# Reading a binder's interface, one substitution at a time

The target is a secretion system C-terminal sorting domain-containing protein from Flavihumibacter, possibly one domain of it. Every structure and every verdict on binding here is computed; nothing has been measured.

Target sequence: MRLLTHFLLAALLCPGGWLAAQTNIGTPTPALLSAAAGQVVVRLDEPIAAGSGKVQLQWTINHADKGGFYSIERMSPTMNKFEVLAVLKSETSYGRFIDEQPHRGRNTYRVKWLMESGLHQYSKAVTAMFAGDMTCRFYPNPVDNMLIVRSEQPLDLLITDAGGKVRINTQLQAGLQTVDMSNIEKGMYIITLTQKESGRVLTEKLVKN

The binder is a 76-residue miniprotein.

Starting design: ERIRIILKKGGKEFFEGDRSMSLEEVLDYLKRLKKTYPDKDDLTVIVKFDDSKSYIPMTLDTAIEFIEFLIKHERR

Predicted structure:
Amino acid sequence: MRLLTHFLLAALLCPGGWLAAQTNIGTPTPALLSAAAGQVVVRLDEPIAAGSGKVQLQWTINHADKGGFYSIERMSPTMNKFEVLAVLKSETSYGRFIDEQPHRGRNTYRVKWLMESGLHQYSKAVTAMFAGDMTCRFYPNPVDNMLIVRSEQPLDLLITDAGGKVRINTQLQAGLQTVDMSNIEKGMYIITLTQKESGRVLTEKLVKN
Amino acid sequence: ERIRIILKKGGKEFFEGDRSMSLEEVLDYLKRLKKTYPDKDDLTVIVKFDDSKSYIPMTLDTAIEFIEFLIKHERR
């Protein structure tokens, strides 16, 4: 539908400050009016990791009228424009949304508030960096002297013993990496692999022979 | 002004419109569906606008209200 897309995409194509410059002969947009008043109408918080590679978004409305709809938008890396992920009814001054399938790499979000008046307001855009789901494997387990770690992304490697003491704390590059376990005592350990860009964590039991 | 709808129940698609519809046509259809579908909480309406690649899931009630909103603010 062009109306919804144009209503949402026109807001995408006209950044708040840019739109203000382009509308110097017409009815001011809500974003221009908010800037003139010195207030942020839609405040989108920094994205929060929501486990298993999901992104949580939260925002607030600073306005007497709280009705309308939210349009949650994410920048398309292939089309280089914002696209709508969801439309939610606005009933309170607070909103929340979870992007369950963010893109690998940069995910840029904004919230468009579709006011009951027919006007709209944009939040500032916010960004979550995802390295993507990584097939991360380590072997063998149980391990003798050499642990192999395969990963598409750089990792932080942490190996702790049953008492919580750190035995190995190192950085691994992407690809196939080896970890010398020859000085590690026989026993049970916890291996933790952290993907730096995303903050994703893999935690597993590791047995040393 | 033209949209397609897809209906899912329990995550399974059971209807996909094969043509674009006007907002008024969709509203009419969804209102009739609301009268005949007693377990609407398990129903998802997916809205696809012709000039967008986005598929937008909503509850039936939200979809009706949103389309009413779009019609209200559209100049004819």

How does the starting design sit? Its fourth strand and the loop before it lie along the target's 79–89 stretch. Ser54 hydrogen-bonds to the backbone of the target's Val84, while Ile56 and Met58 pack against Val84, Ala86 and Val87. The binder's second helix covers a second patch: Glu65 pairs with the target's Lys89, Phe66 rests on Phe69 and Val87, Phe69 sits among Phe69, Leu114 and Met115, and His73 reaches Glu116, Ser117 and Gly118. This design is the first incumbent.

## Trp at 49, Val at 54, Ile at 66

True or false: with tryptophan in place of Phe49, valine in place of Ser54 and isoleucine in place of Phe66, the binder no longer binds the target as well as the incumbent?

Result: True; it is predicted to bind far less well, and the incumbent stays. The model finds no reliable placement, so the new contacts can't be read. In the incumbent, strand residue Phe49 has no steady contact, loop residue Ser54 bonds to Val84's backbone, and helix residue Phe66 covers the target's Phe69 and Val87. One likely factor is that valine's side chain cannot hydrogen-bond as serine's does.

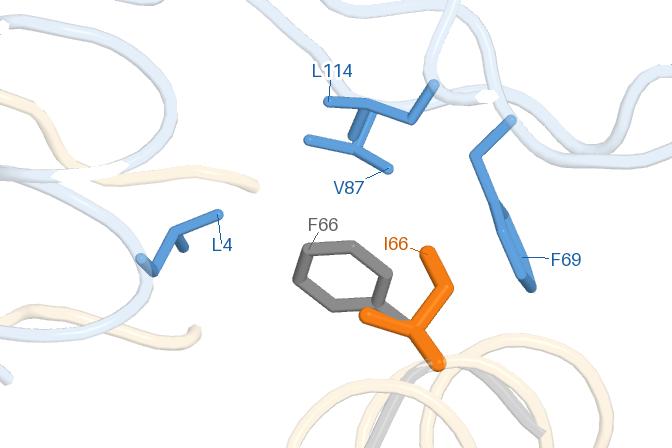
Isoleucine (orange) in place of Phe66 (gray), laid onto the earlier pose, with the target's Leu4, Phe69, Val87 and Leu114 in blue. The close-ups each come from a single predicted structure, whose polar contacts are dashed; the text follows the consensus of the predictions, so the two can differ.

## Phe at 53, Asn at 69, Leu at 74

Would you keep the variant with phenylalanine in place of Lys53, asparagine in place of Phe69 and leucine in place of Glu74, or drop it?

Result: Drop it; predicted binding suffers badly. Again no dependable pose emerges. Loop residue Lys53 packs on the target's Met79 beforehand, and Glu74, near the end of the chain, touches nothing steadily. Phe69, on the second helix, sits among the target's Phe69, Leu114 and Met115. Polar asparagine is probably a poor replacement in such oily company.

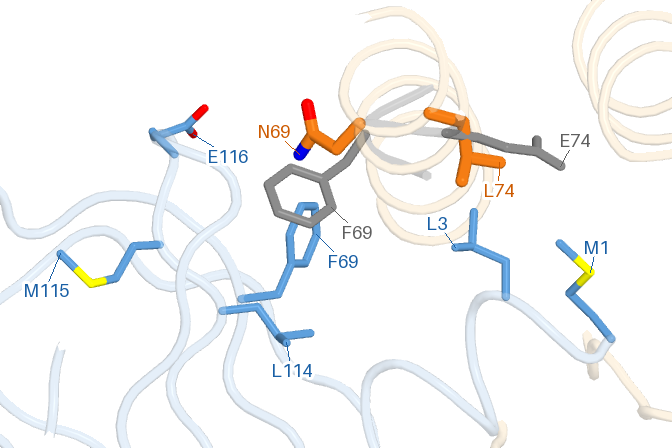
Asparagine in place of Phe69 and leucine in place of Glu74, laid onto the earlier pose, near the target's Met1, Leu3, Phe69, Leu114, Met115 and Glu116.

## Asn at 54, Leu at 58

For the variant with asparagine in place of Ser54 and leucine in place of Met58, which way does binding to the target move?

Result: Upward; binding is predicted to improve, and this variant becomes the incumbent. Asn54 keeps the loop's side-chain hydrogen bond to Val84's backbone but no longer packs on that residue. On the fourth strand, Leu58 still packs on the target's Val87, as Met58 did. The likely common thread is preserved character, polar at 54 and oily at 58, but the pose also shifts, and the contacts don't show which substitution helps.

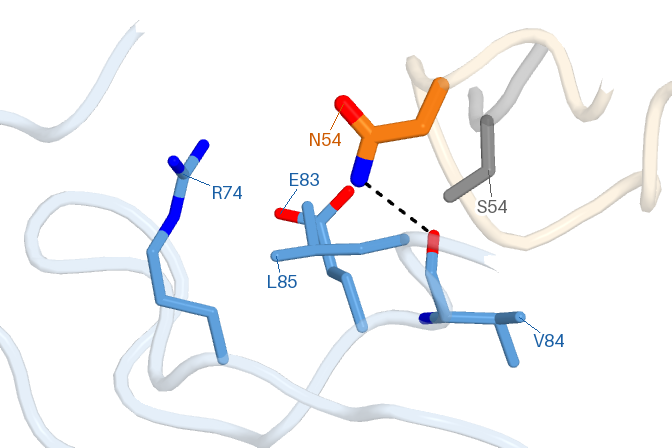
Asparagine in place of Ser54, near the target's Arg74, Glu83, Val84 and Leu85.

## His at 66, Pro at 72, Asp at 74

Is the variant with histidine in place of Phe66, proline in place of Lys72 and aspartate in place of Glu74 predicted to be the better binder here?

Result: No, it is predicted to be much worse, and the incumbent stays. The model cannot place it with confidence. Phe66 packs on the target's Phe69 and Val87, Lys72 only grazes Glu116 from the same helix, and Glu74 has no steady contact. Histidine's smaller, more polar ring is probably a weaker match for Phe69 and Val87.

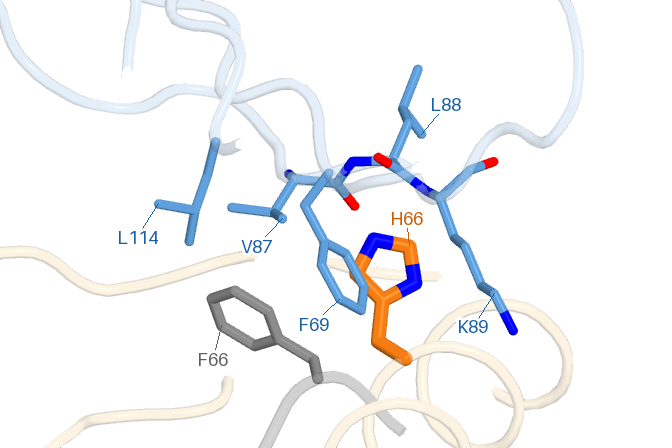
Histidine in place of Phe66, near the target's Phe69, Val87, Leu88, Lys89 and Leu114.

## Tyr at 49, Phe at 58, Leu at 74

True or false: with tyrosine in place of Phe49, phenylalanine in place of Leu58 and leucine in place of Glu74, the binder no longer binds the target as well as the incumbent?

Result: True; it is predicted to bind less well, so the incumbent stays. In the incumbent, Phe49 packs on the target's Val84 and Val87; in the shifted pose, Tyr49 meets Pro15 instead. Phe58 still packs on Val87, and residue 74 remains out of contact. Asn54 gains packing on Glu83, and Phe66 on Leu13. Phenylalanine's extra bulk at 58 may contribute to the shift, though the contacts don't settle it.

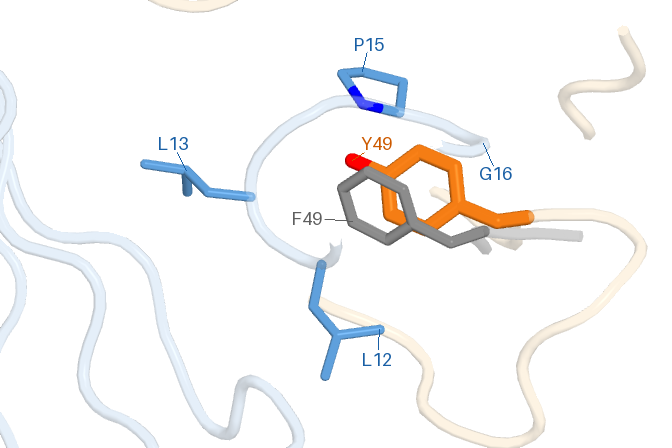
Tyrosine in place of Phe49, with the old binder laid onto the new pose, near the target's Leu12, Leu13, Pro15 and Gly16.

## Tyr at 49, Ser at 53, Tyr at 66

Would you keep the variant with tyrosine in place of Phe49, serine in place of Lys53 and tyrosine in place of Phe66, or drop it?

Result: Keep it; binding is predicted to improve, and all three substitutions carry forward. Tyr49 packs on the target's Val84, though no longer on Val87. In the loop, Lys53's backbone bond to Glu83 gives way to a side-chain bond from Ser53. Tyr66 still covers Phe69 and Val87, and Asn54 gains packing on Leu85. Tyrosine probably suits both sites because it keeps an aromatic ring, but the three changes can't be separated.

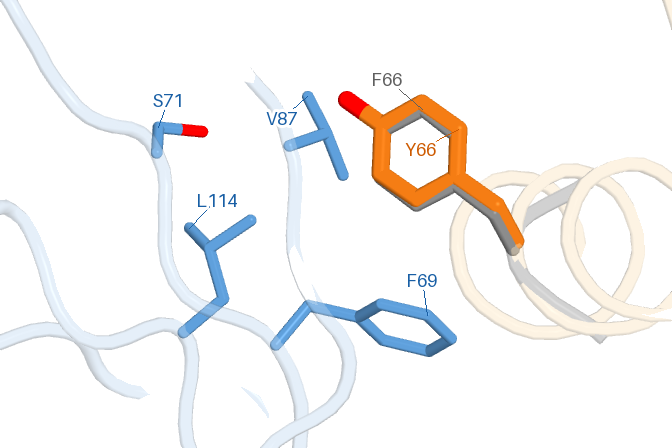
Tyrosine in place of Phe66, near the target's Phe69, Ser71, Val87 and Leu114.

## Arg at 51, Val at 56, Tyr at 58

For the variant with arginine in place of Asp51, valine in place of Ile56 and tyrosine in place of Leu58, which way does binding to the target move?

Result: Downward; binding is predicted to deteriorate, and the incumbent stays. Loop residue Asp51 makes a backbone hydrogen bond to the target's Lys81, which Arg51 hardly reaches. On the fourth strand, Val56 keeps Val84 and Ala86 but loses Val87, while Tyr58 still meets Val87. The pose itself is different. Arginine's positive charge is probably unwelcome near Lys81.

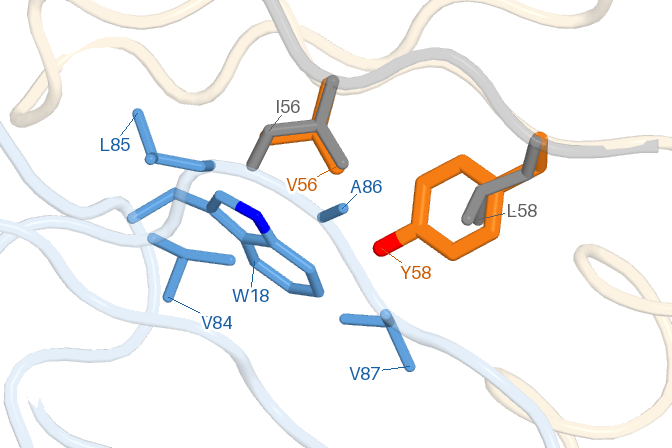
Valine in place of Ile56 and tyrosine in place of Leu58, with the old binder laid onto the new pose, near the target's Trp18, Val84, Leu85, Ala86 and Val87.

## Gln at 53, Asn at 69

Is the variant with glutamine in place of Ser53 and asparagine in place of Phe69 predicted to be the better binder here?

Result: No, it is predicted to be much worse. Gln53 holds Glu83 through its backbone rather than its side chain. Phe69 packs on the target's Gly68, Phe69, Leu114, Met115 and Glu116; Asn69 packs only on Phe69 and hydrogen-bonds to the backbone of Leu114 and Met115. Elsewhere, Asp51 gains a salt bridge with Lys81, but His73 loses its bond to Glu116's backbone. The new polar contacts probably don't repay the lost oily packing.

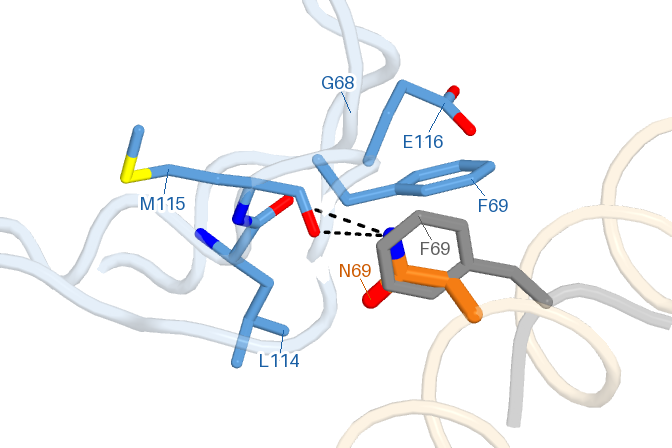
Asparagine in place of Phe69, near the target's Gly68, Phe69, Leu114, Met115 and Glu116.

## Asp at 49, Asp at 65, Ile at 66

True or false: with aspartate in place of Tyr49, aspartate in place of Glu65 and isoleucine in place of Tyr66, the binder no longer binds the target as well as the incumbent?

Result: True; it is predicted to bind far less well. No trustworthy pose remains to compare. The incumbent has Tyr49 on the target's Val84, Glu65 in a salt bridge with Lys89, and Tyr66 over Phe69 and Val87. Among the likely costs is the charge that Asp49 would bring to oily Val84.

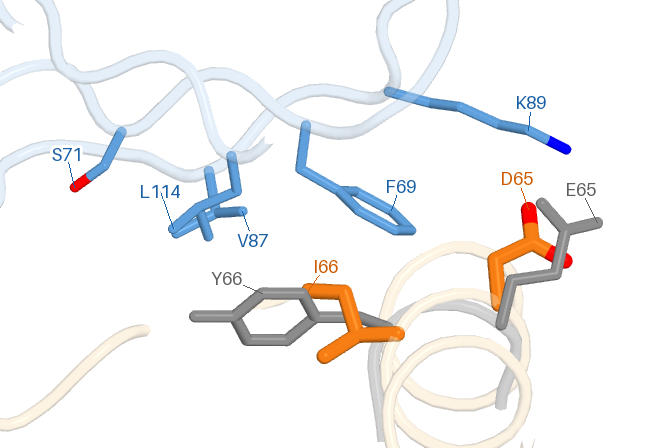
Isoleucine in place of Tyr66 and aspartate in place of Glu65, near the target's Phe69, Ser71, Val87, Lys89 and Leu114.

## Val at 29, Glu at 52, Pro at 59

Would you keep the variant with valine in place of Tyr29, glutamate in place of Ser52 and proline in place of Thr59, or drop it?

Result: Keep it; binding is predicted to improve, and this becomes the incumbent. Positions 29, on the first helix, and 59, in a loop, have no steady target contact before or after. Glu52 keeps Ser52's side-chain hydrogen bond to Val84's backbone and adds packing on the target's Glu83, while Phe69 loses its touch on Gly68. A negative charge may suit a neighborhood containing Lys81, but no direct pairing appears, so the gain is only partly explained.

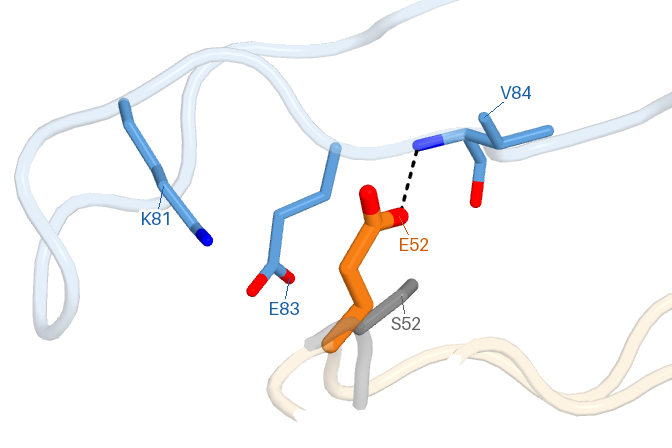
Glutamate in place of Ser52, near the target's Lys81, Glu83 and Val84.

## Leu at 49, Arg at 52

For the variant with leucine in place of Tyr49 and arginine in place of Glu52, which way does binding to the target move?

Result: Downward; binding is predicted to deteriorate sharply. Leu49 still packs on the target's Val84. Arg52, however, gives up Glu83 and Val84 and lies against Lys81, where two positive charges probably repel. The pose shifts, and the loop loses Ser53's bonds to Glu83 and Asn54's bond to Val84's backbone. His73 gains packing on Ser117.

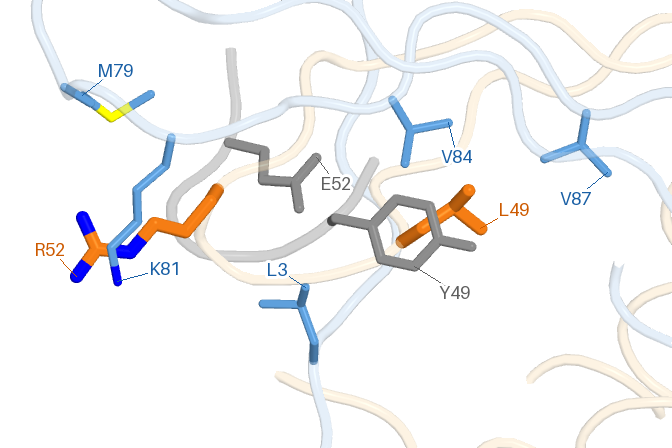
Arginine in place of Glu52 and leucine in place of Tyr49, with the old binder laid onto the new pose, near the target's Leu3, Met79, Lys81, Val84 and Val87.

## Trp at 49, Tyr at 65, Ser at 73

Is the variant with tryptophan in place of Tyr49, tyrosine in place of Glu65 and serine in place of His73 predicted to be the better binder here?

Result: No, it is predicted to be much worse. Its placement is too uncertain to read. At stake are Tyr49's packing on the target's Val84, Glu65's salt bridge with Lys89, and His73's contacts with Glu116's backbone and Gly118. Uncharged tyrosine cannot replace that salt bridge, which probably matters here.

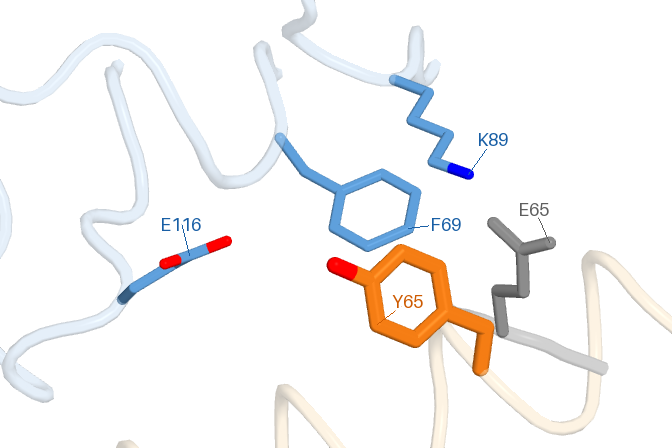
Tyrosine in place of Glu65, near the target's Phe69, Lys89 and Glu116.

## Ala at 51, Ile at 65, Tyr at 75

True or false: with alanine in place of Asp51, isoleucine in place of Glu65 and tyrosine in place of Arg75, the binder no longer binds the target as well as the incumbent?

Result: True; it is predicted to bind far less well. The model offers no firm pose. Asp51 holds the target's Lys81 through its backbone, Glu65 pairs with Lys89, and Arg75, near the chain's end, bonds to Gly118's backbone. Isoleucine has no charge to offer Lys89, a probable part of the loss.

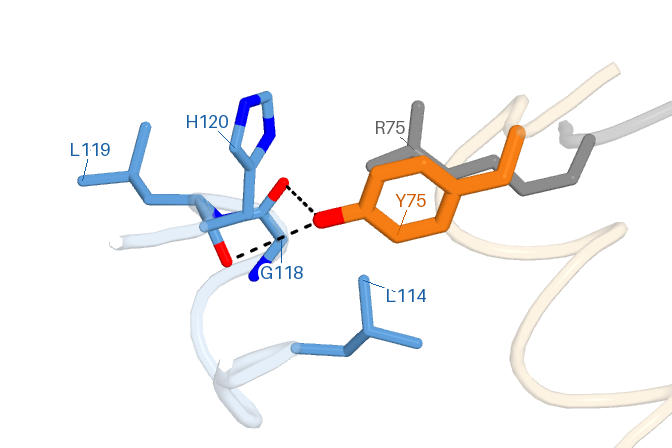
Tyrosine in place of Arg75, near the target's Leu114, Gly118, Leu119 and His120.

## Gln at 53, Asp at 65, Leu at 69

Would you keep the variant with glutamine in place of Ser53, aspartate in place of Glu65 and leucine in place of Phe69, or drop it?

Result: Drop it; predicted binding suffers badly. Gln53 keeps only the backbone bond to the target's Glu83. Asp65 loses Lys89 and packs on Phe69 instead. Leu69 keeps Leu114, Met115 and Glu116 but not Phe69. Thr62, Leu70 and Lys72 gain contacts, while His73 loses its bond to Glu116's backbone. Aspartate has glutamate's charge on a shorter side chain, which probably falls short of Lys89.

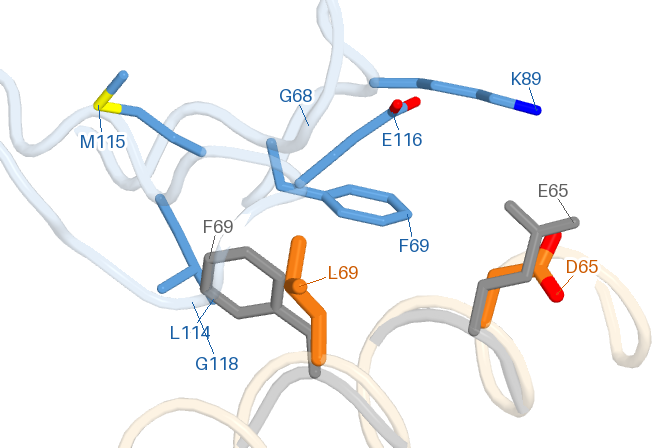
Leucine in place of Phe69 and aspartate in place of Glu65, with the old binder laid onto the new pose, near the target's Gly68, Phe69, Lys89, Leu114, Met115, Glu116 and Gly118.

## Trp at 56, Lys at 66, Asp at 69

For the variant with tryptophan in place of Ile56, lysine in place of Tyr66 and aspartate in place of Phe69, which way does binding to the target move?

Result: Downward; binding is predicted to deteriorate sharply, and the incumbent stays. No pose can be trusted. Ile56 packs on the target's Val84, Ala86 and Val87, Tyr66 on Phe69 and Val87, and Phe69 on Phe69, Leu114, Met115 and Glu116. Placing charges at 66 and 69, against mostly oily surface, is the probable difficulty.

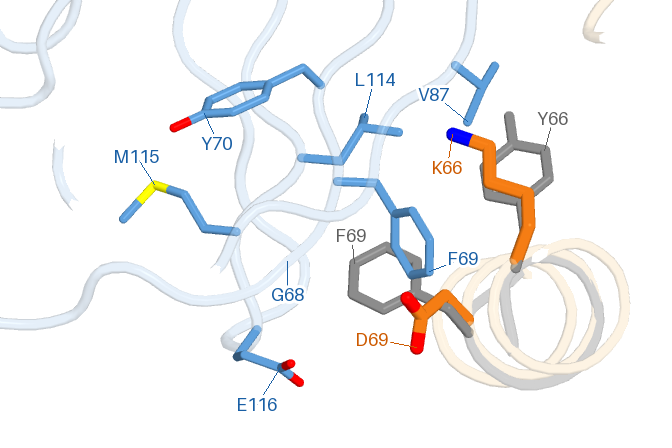
Aspartate in place of Phe69 and lysine in place of Tyr66, laid onto the earlier pose, near the target's Gly68, Phe69, Tyr70, Val87, Leu114, Met115 and Glu116.

## The design that stands at the end

Which design is the overall best? It is the incumbent set by valine at 29, glutamate at 52 and proline at 59. It also carries Tyr49, Ser53, Asn54, Leu58 and Tyr66 from earlier steps, and it is predicted to bind far better than the starting design.

Final design: ERIRIILKKGGKEFFEGDRSMSLEEVLDVLKRLKKTYPDKDDLTVIVKYDDESNYIPLPLDTAIEYIEFLIKHERR

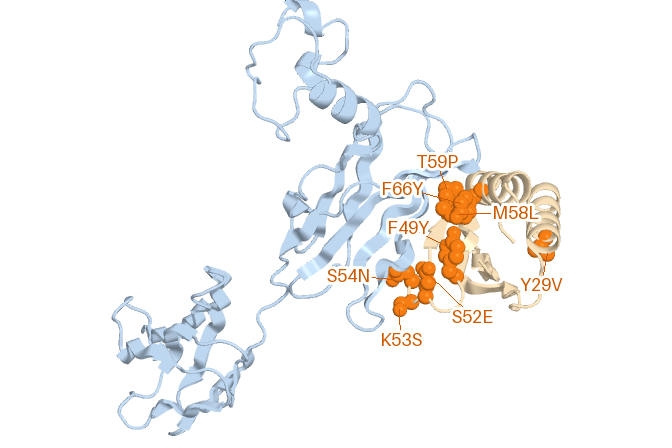
The whole final complex, with the target pale blue, the binder pale orange, and the side chains that differ from the start as orange spheres.

## What does this target want from a binder?

The predictions favor an oily, well-fitted second helix and fourth strand, joined by a polar loop. Substitutions always came in groups, so each lesson below is a tendency rather than proof.

On the helix, position 69 favors phenylalanine against the target's Phe69, Leu114 and Met115; asparagine, leucine and aspartate all appear only in much weaker variants. Position 66 favors an aromatic ring, phenylalanine or tyrosine, over isoleucine, histidine or lysine. Position 65 favors glutamate, whose charge and length suit Lys89; aspartate, tyrosine and isoleucine all accompany large losses. His73 and Arg75 bond to the target's backbone, and the one variant changing each fares much worse.

On the strands, Ile56 fits Val84, Ala86 and Val87, while valine and tryptophan come with losses. Leucine at 58 is favored over bulkier phenylalanine or tyrosine. Tyrosine at 49 belongs to the best design but also to a weaker one, so its value depends on its partners.

In the loop, asparagine or serine at 54 can bond to Val84's backbone, whereas valine cannot. Serine at 53 and glutamate at 52 serve the best design. Above all, avoid adding positive charge at 51 or 52, beside the target's Lys81, and avoid putting charged or strongly polar side chains where the helix meets oily surface.